# Working through a nanobody interface on a Leptospira NeuB family protein

The target is a NeuB family protein from Leptospira, possibly one domain of it.

Target sequence: MHLLLSLKVPAIKIASGDITNKTLLLETAKSKLPVILSSGAADFFEVNRAISFLEKEGTDKLCLLHCVSLYPTPPEKTNLKVIETFKNLYPFPVGFSDHTIGNIAASIAVSLGACMIEKHFTLDRNLDGPDHEISANPEELKTVCENALIAWKMKGNGEKKPWPEEISGRFFGRRSLYADANGSPIALRPDLTQKIGTYLDSWEIEKTNGLESEPGKPFHV

Starting nanobody, numbered straight along the chain like the target: QVQLQESGGGLVQPGGSLRLSCAASGSVSSIVRTGWYRQAPGKQREQVATITSGGGTNYADSVKGRFTISRDNAKNTVYLQMNSLKPEDTAVYYCNAYYLDSEGIVPESWGQGTQVTVSS

Modelled complex:
Amino acid sequence: MHLLLSLKVPAIKIASGDITNKTLLLETAKSKLPVILSSGAADFFEVNRAISFLEKEGTDKLCLLHCVSLYPTPPEKTNLKVIETFKNLYPFPVGFSDHTIGNIAASIAVSLGACMIEKHFTLDRNLDGPDHEISANPEELKTVCENALIAWKMKGNGEKKPWPEEISGRFFGRRSLYADANGSPIALRPDLTQKIGTYLDSWEIEKTNGLESEPGKPFHV
Amino acid sequence: QVQLQESGGGLVQPGGSLRLSCAASGSVSSIVRTGWYRQAPGKQREQVATITSGGGTNYADSVKGRFTISRDNAKNTVYLQMNSLKPEDTAVYYCNAYYLDSEGIVPESWGQGTQVTVSS
């Protein structure tokens, strides 16, 4: 996934305020360019109506941004779970238009499945103008981008199994059972200098109806 | 409210074809997305194919090129054309729809399912 997508391909951004502008949506679809649609201040009906119209009129590459039109958006009103809702409804990419202060919301949005982040940018927050005080300066934007990439890497694939680097920890950290001279199970620390020894899984011992090893020697897999 | 009824399941030999139908009734103009899901015995339900109200489609990798989802708006019916069927396609197939209710929530409706069996 390309979380730090620059707009290398020409695309049309439809601002949240234009989501109800049928004439603009029609001209956008006729362009046959990729479309980025923002959803601020819109309910699901308005969002789906715009998407359905764009699709019917020929748009085939679309990205839908979850957006809250509060400047800034307080944390409790970000409703980032809408990103998951959009991913479940639509087959095209979903993103987040970030009007929050700081860098946390973008990383959470990525974790919920956003593949595009939009952020207001300014060279200097103290410049005159209505948007500068809520905009990211260059250093803040860099942090947002770096953290979003890290969040994307942290997602993984959801398979619960140990990494190879964890396996040696089983040897040192798991409780070990061995057969004594009479064949009875005993707890011994393995020889840690040689990484020799087999830990015993109590459920696996029960499956064998007891221990089947030579007295005083560890069990083998 | 949206109600869904599947039909068209049955027994078919490997390599054969079936067409499943999902007829919608009730508030059908409020449907956002319709999809087909399947569940084999002892397995989790999985998404097979979806179609949006605007006509956008999506397919599971395991069925791409073999299955086609389509819609007939006049009949309020979504179809799943299943070609080149394999034994691993054996499952109960469910139709699902997400729709927008009068409260602005997007609930889902499920059909009762139709059995597809692919057996030599």

Every structure and every binding effect below is computed, not observed at the bench.

## First looks at the three CDR loops

The first mutant carries V106F, in CDR3. Modelled in complex with the target, this variant is seemingly a weaker binder, so the baseline stays as it is. Val106 has no dependable contacts to compare, because the model doesn't settle on a placement for the starting nanobody. The same is true with Phe106. The swap trades a small aliphatic side chain for a large aromatic one, but the contacts don't say why that costs anything.

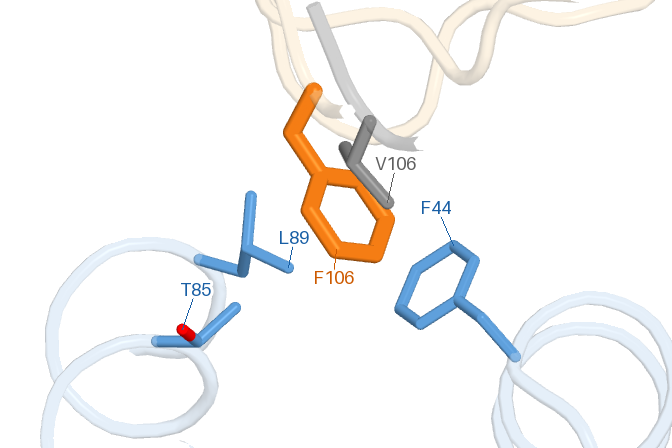
V106F in close-up, with the old side chain gray, the new one orange and target residues Phe44, Thr85 and Leu89 blue. These views use one predicted model apiece and draw its polar contacts as dashes; only those that persist from model to model count as bonds in the text.

Next is S53K, in CDR2. This change seems to hurt in the predictions, and the baseline keeps Ser53. Here a small, neutral, polar side chain becomes a long, positively charged one. Neither version has a reliably placed interface, so the cause stays open.

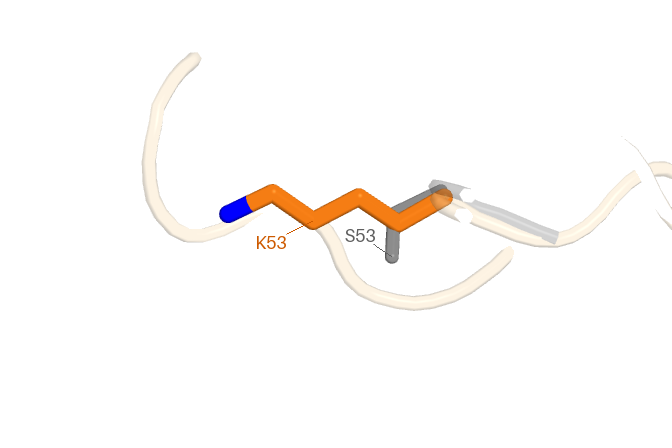
S53K in close-up, with the old binder laid onto the new pose and no target residue close enough to be drawn.

The next mutant pairs two CDR1 swaps, I31P and R33Y. Owing to the pair, the modelled complex weakens, and neither swap is kept. Proline stiffens a backbone and Tyr33 gives up arginine's positive charge, but the two arrive together, so neither can be blamed alone. The contacts are again too uncertain to help.

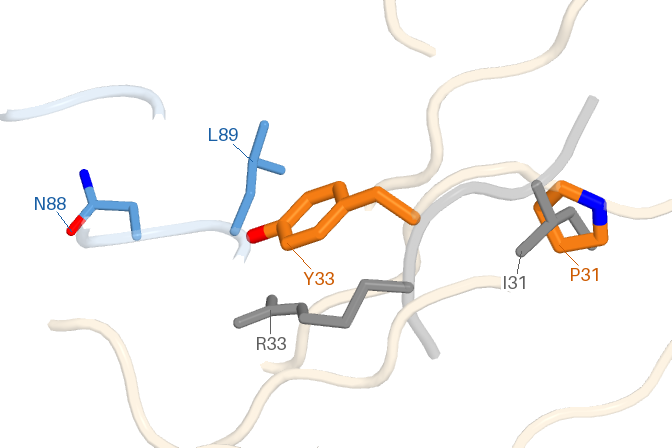
I31P and R33Y in close-up, with target residues Asn88 and Leu89.

G54Y goes back to CDR2, putting a bulky aromatic side chain where there was none. The variant is seemingly a weaker binder in the model, and Gly54 stays in the baseline. Crowding is possible, since tyrosine is so much larger than glycine, but without a trustworthy pose on either side that is only a guess.

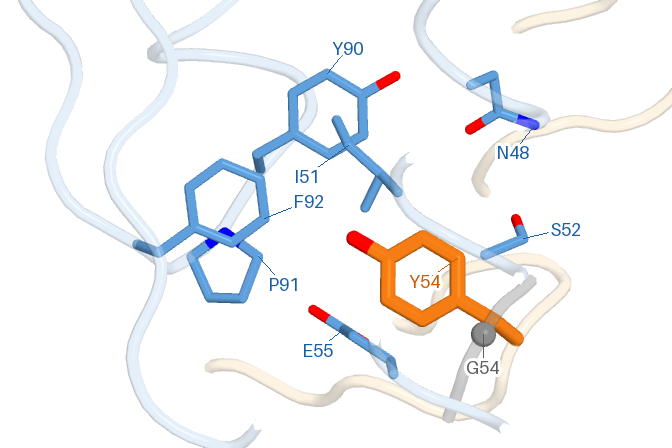
G54Y in close-up, with target residues Asn48, Ile51, Ser52, Glu55, Tyr90, Pro91 and Phe92.

## The two ends of CDR2

N58R sits at the far end of CDR2. This swap seems to help, at least as predicted, and Arg58 joins the baseline. Asn58 had no dependable contacts. The Arg58 side chain now hydrogen-bonds to the target's backbone at Tyr90 and Pro91 and rests against the Pro91 side chain. A plausible reason is reach: arginine is longer than asparagine and has more hydrogen-bonding capacity.

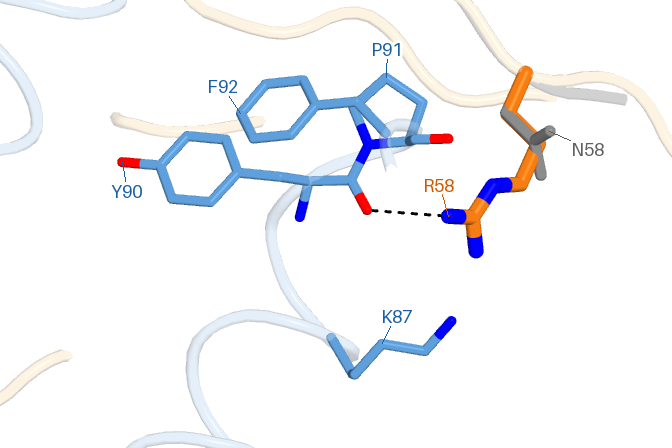
N58R in close-up, with target residues Lys87, Tyr90, Pro91 and Phe92.

With a placed interface to work from, the next mutant combines S53A and G55L. Owing to these two swaps, the predicted complex weakens by a wide margin, and both are dropped. In the baseline, Ser53 hydrogen-bonds to target residues Asn48 and Ser52, while Gly55 only grazes target Glu55. Afterwards neither position has a reliable contact. Alanine can't replace the serine side chain's hydrogen bonds, which may be part of the problem, but Leu55 changes at the same time and the two effects can't be separated.

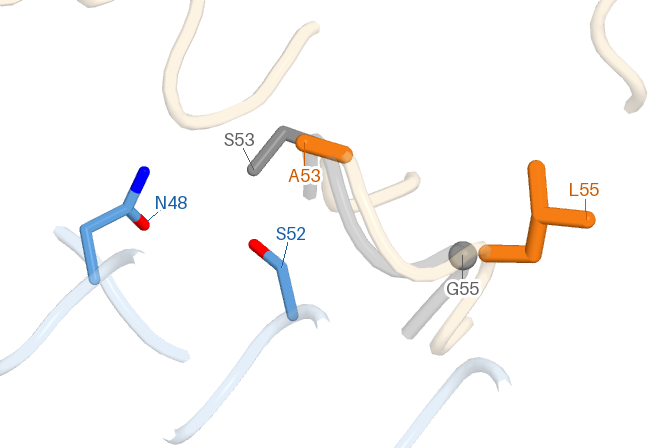
S53A and G55L in close-up, with target residues Asn48 and Ser52.

## CDR1 at position 32

The next mutant joins V32T in CDR1 to S53F in CDR2. Modelled against the target, the double variant is seemingly a much weaker binder, and the baseline is unchanged. Val32 had been nestled among target residues Phe44, Asn48, Leu89 and Tyr90, with Ser53 hydrogen-bonding to Asn48 and Ser52. None of those contacts survives with confidence. Thr32 is more polar than valine, and Phe53 is bulky and can't make serine's side-chain hydrogen bonds. Either could matter, and this mutant doesn't say which.

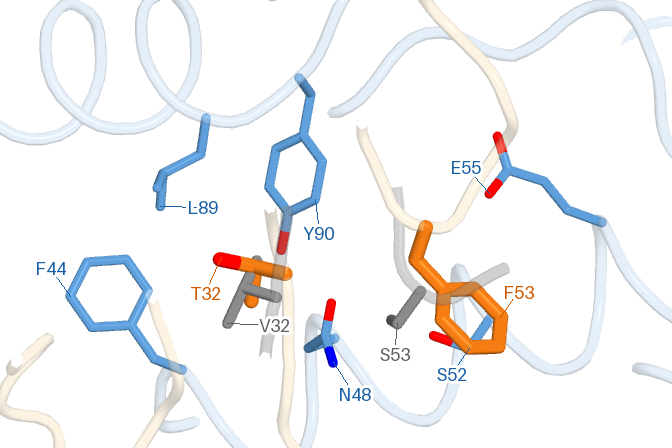
V32T and S53F in close-up, with target residues Phe44, Asn48, Ser52, Glu55, Leu89 and Tyr90.

V32D tests position 32 by itself. The change seems to hurt, and the predicted loss is large, so Val32 stays. The baseline's contacts with target Phe44, Asn48, Leu89 and Tyr90 are no longer reliably placed. The likely reason is charge: aspartate puts a negative group where valine had been sitting against a mostly hydrophobic patch.

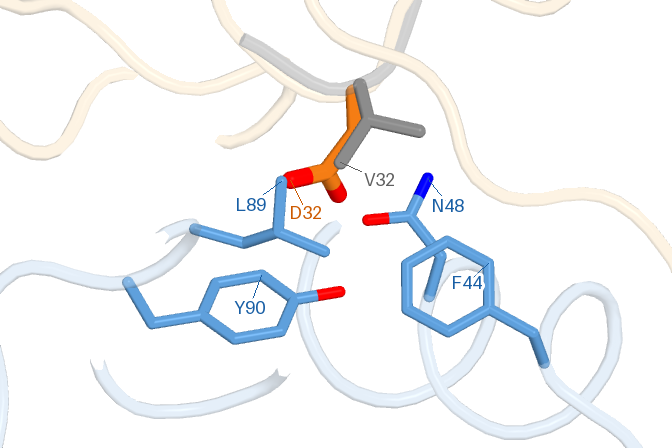
V32D in close-up, with the variant laid onto the earlier design's pose and target residues Phe44, Asn48, Leu89 and Tyr90.

## CDR2 and CDR3 side by side

This mutant takes R58K in CDR2 together with L100M in CDR3. With both in place, the modelled complex holds up about as well as before, and the baseline keeps Arg58 and Leu100. Lys58 still touches target Pro91 but loses arginine's hydrogen bonds to the backbone of Tyr90 and Pro91. Met100 keeps Leu100's contacts with target Phe44 and Phe45, as you might expect from one flexible hydrophobic side chain replacing another. Because the swaps come as a pair, a small cost from one could be hidden by a gain from the other.

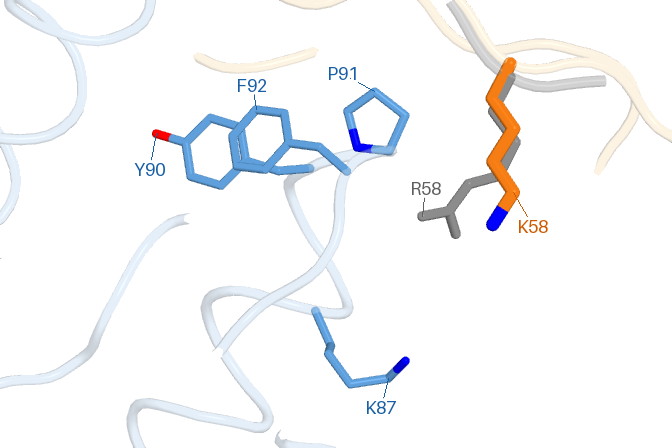
R58K in close-up, with target residues Lys87, Tyr90, Pro91 and Phe92.

V106L returns to CDR3. The variant is seemingly a stronger binder in the model, and Leu106 becomes part of the baseline. Val106 had been touching target Phe44 and Leu89; Leu106 holds on to Leu89 but not clearly to Phe44. Elsewhere, the binder's Tyr98 picks up a hydrogen bond to target Asn88. Leucine is a little larger than valine and just as greasy, so a better fit is plausible, though the Tyr98 bond may account for some of the gain.

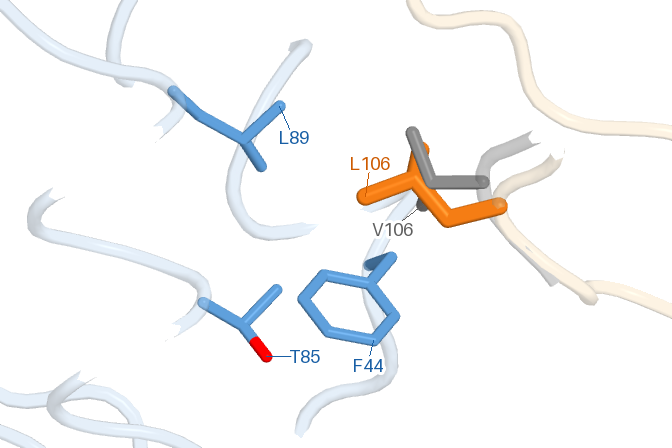
V106L in close-up, with target residues Phe44, Thr85 and Leu89.

## Back along CDR2

R58N puts the starting residue back at position 58, now with Leu106 present. This swap seems to hurt badly, as computed, and Arg58 stays. Asn58 still touches target Pro91 but loses the hydrogen bond Arg58 was making to the backbone of Tyr90. Tyr98's bond to Asn88 goes too, even though Leu106 regains contact with Phe44. Asparagine is shorter and uncharged, which probably matters. The lost backbone bond can't be the whole story, because the Lys58 mutant lost it as well and held level, albeit with Met100 alongside.

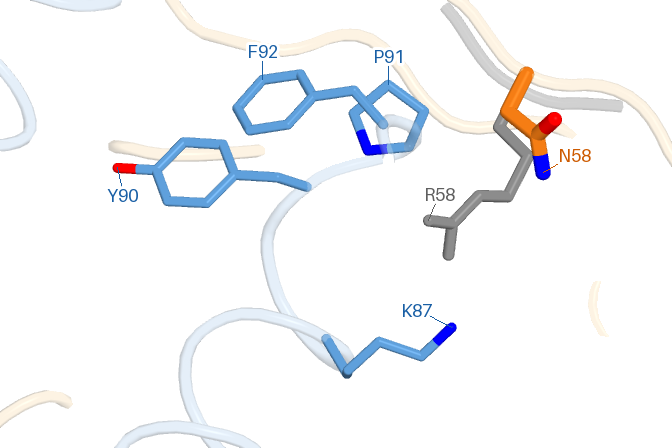
R58N in close-up, with target residues Lys87, Tyr90, Pro91 and Phe92.

T57Q is right next door. Owing to this swap, the predicted complex neither gains nor loses much, and the baseline keeps Thr57. Threonine only brushes target Pro91, and the longer glutamine does the same. With so little contact before or after, a flat result is unsurprising.

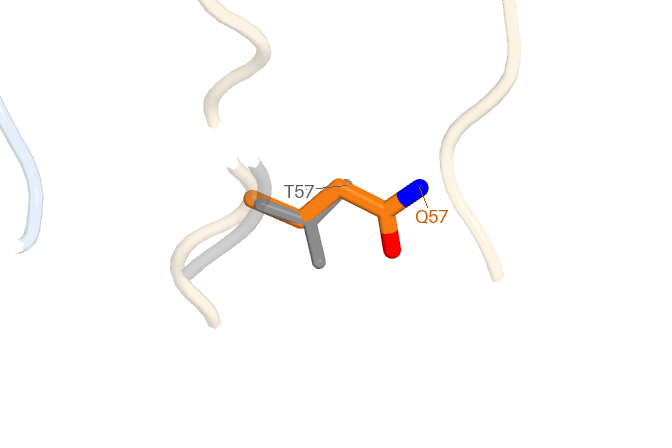
T57Q in close-up, with no target residue close enough to be drawn.

## CDR3 around position 104

The next mutant brings in G104H and P107E, both in CDR3. Modelled in complex, it is seemingly a much stronger binder, and both swaps enter the baseline. Gly104 had barely met target Phe44. His104 hydrogen-bonds to target Asp43 and lies against both Asp43 and Phe45, while Leu106 regains its contact with Phe44. Histidine is both polar and aromatic, so it suits an acidic residue with a phenylalanine nearby. Position 107 has no steady target contact before or after, which makes His104 the easier one to explain, but nothing here separates the two.

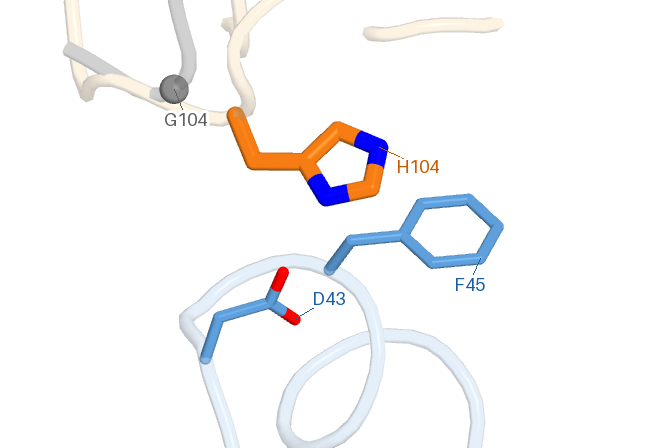
G104H in close-up, with target residues Asp43 and Phe45.

L100E changes a neighboring part of the loop. The change seems to hurt, with a large predicted drop, and Leu100 stays. Glu100 still sits against target Phe44 and Phe45, just as leucine did, so counting neighbors misses the problem. The likely trouble is a negative charge placed against two aromatic side chains. The disruption also spreads: Ser53 loses its hydrogen bond to Asn48, and His104 loses its bond and its packing with Asp43, although Val32 gains contact with Phe44.

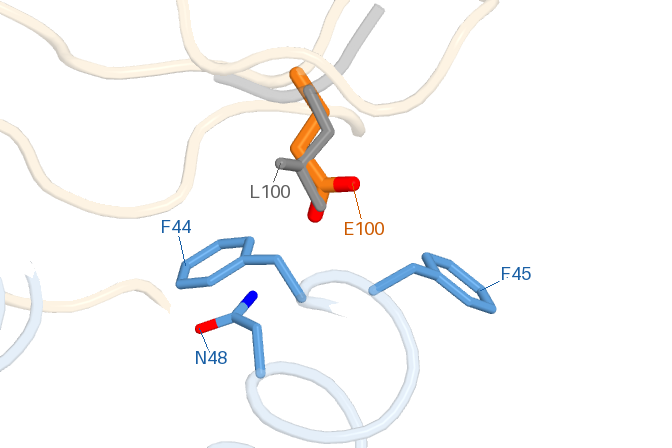
L100E in close-up, with target residues Phe44, Phe45 and Asn48.

## CDR1 once more

V32I adds a little bulk at position 32. Owing to it, the modelled complex stays about as it was, and the baseline keeps Val32. Isoleucine still packs against target Asn48 and Tyr90, while valine's contact with Leu89 drops out. The side chain remains hydrophobic and similar in size, which probably explains why so little changes.

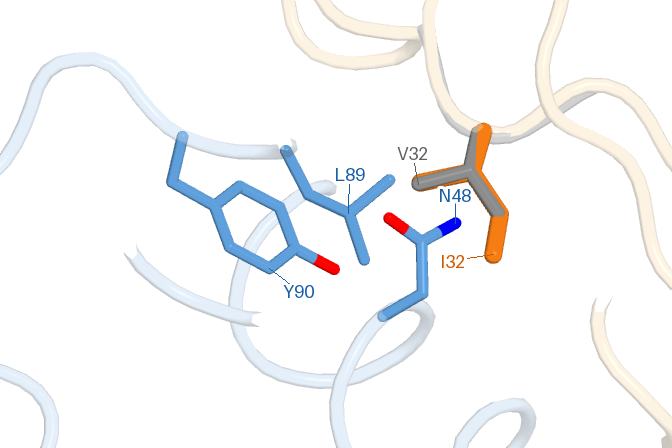
V32I in close-up, with target residues Asn48, Leu89 and Tyr90.

The overall best is therefore the G104H and P107E mutant, which also carries N58R and V106L. It is predicted to be far better than the starting nanobody, with a confidently modelled interface.

Final sequence: QVQLQESGGGLVQPGGSLRLSCAASGSVSSIVRTGWYRQAPGKQREQVATITSGGGTRYADSVKGRFTISRDNAKNTVYLQMNSLKPEDTAVYYCNAYYLDSEHILEESWGQGTQVTVSS

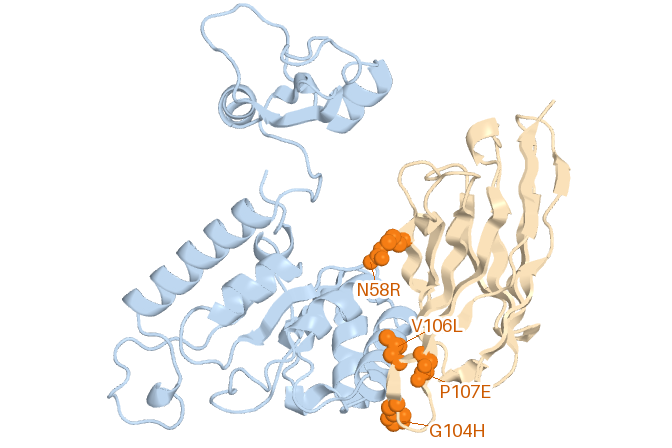
The whole final complex, with the target pale blue, the binder pale orange and the side chains that differ from the start shown as orange spheres.

## What this target wants from a binder

The predictions favor a hydrophobic core with polar anchors around it. Binder positions 32, 100 and 106 cover target Phe44, Phe45, Leu89 and their neighbors. Position 32 wants a modest aliphatic residue: Val and Ile look equivalent, while Asp is strongly disfavored. Position 100 favors Leu, with Met tolerated in a paired test, and an acid there looks costly. Leu is the best residue tried at 106; Phe fared worse, but in a much less settled starting model.

Around that core, position 58 favors a long, basic side chain reaching the backbone near Tyr90. Arg is the safest choice, Lys held level only alongside Met100, and Asn does poorly. His104 looks valuable beside Asp43 and Phe45, though its credit is shared with Glu107. Ser53 is worth keeping for its bonds to Asn48 and Ser52: Lys fared worse alone, and Ala and Phe did so in pairs. In the final model, Arg33 and Tyr98 also bond to Asn88, while Thr52 and the backbone of Gly56 bond to Glu55.

Avoid negative charge against the hydrophobic patch, and be wary of bulk at Gly54. Thr57 seems to offer little either way.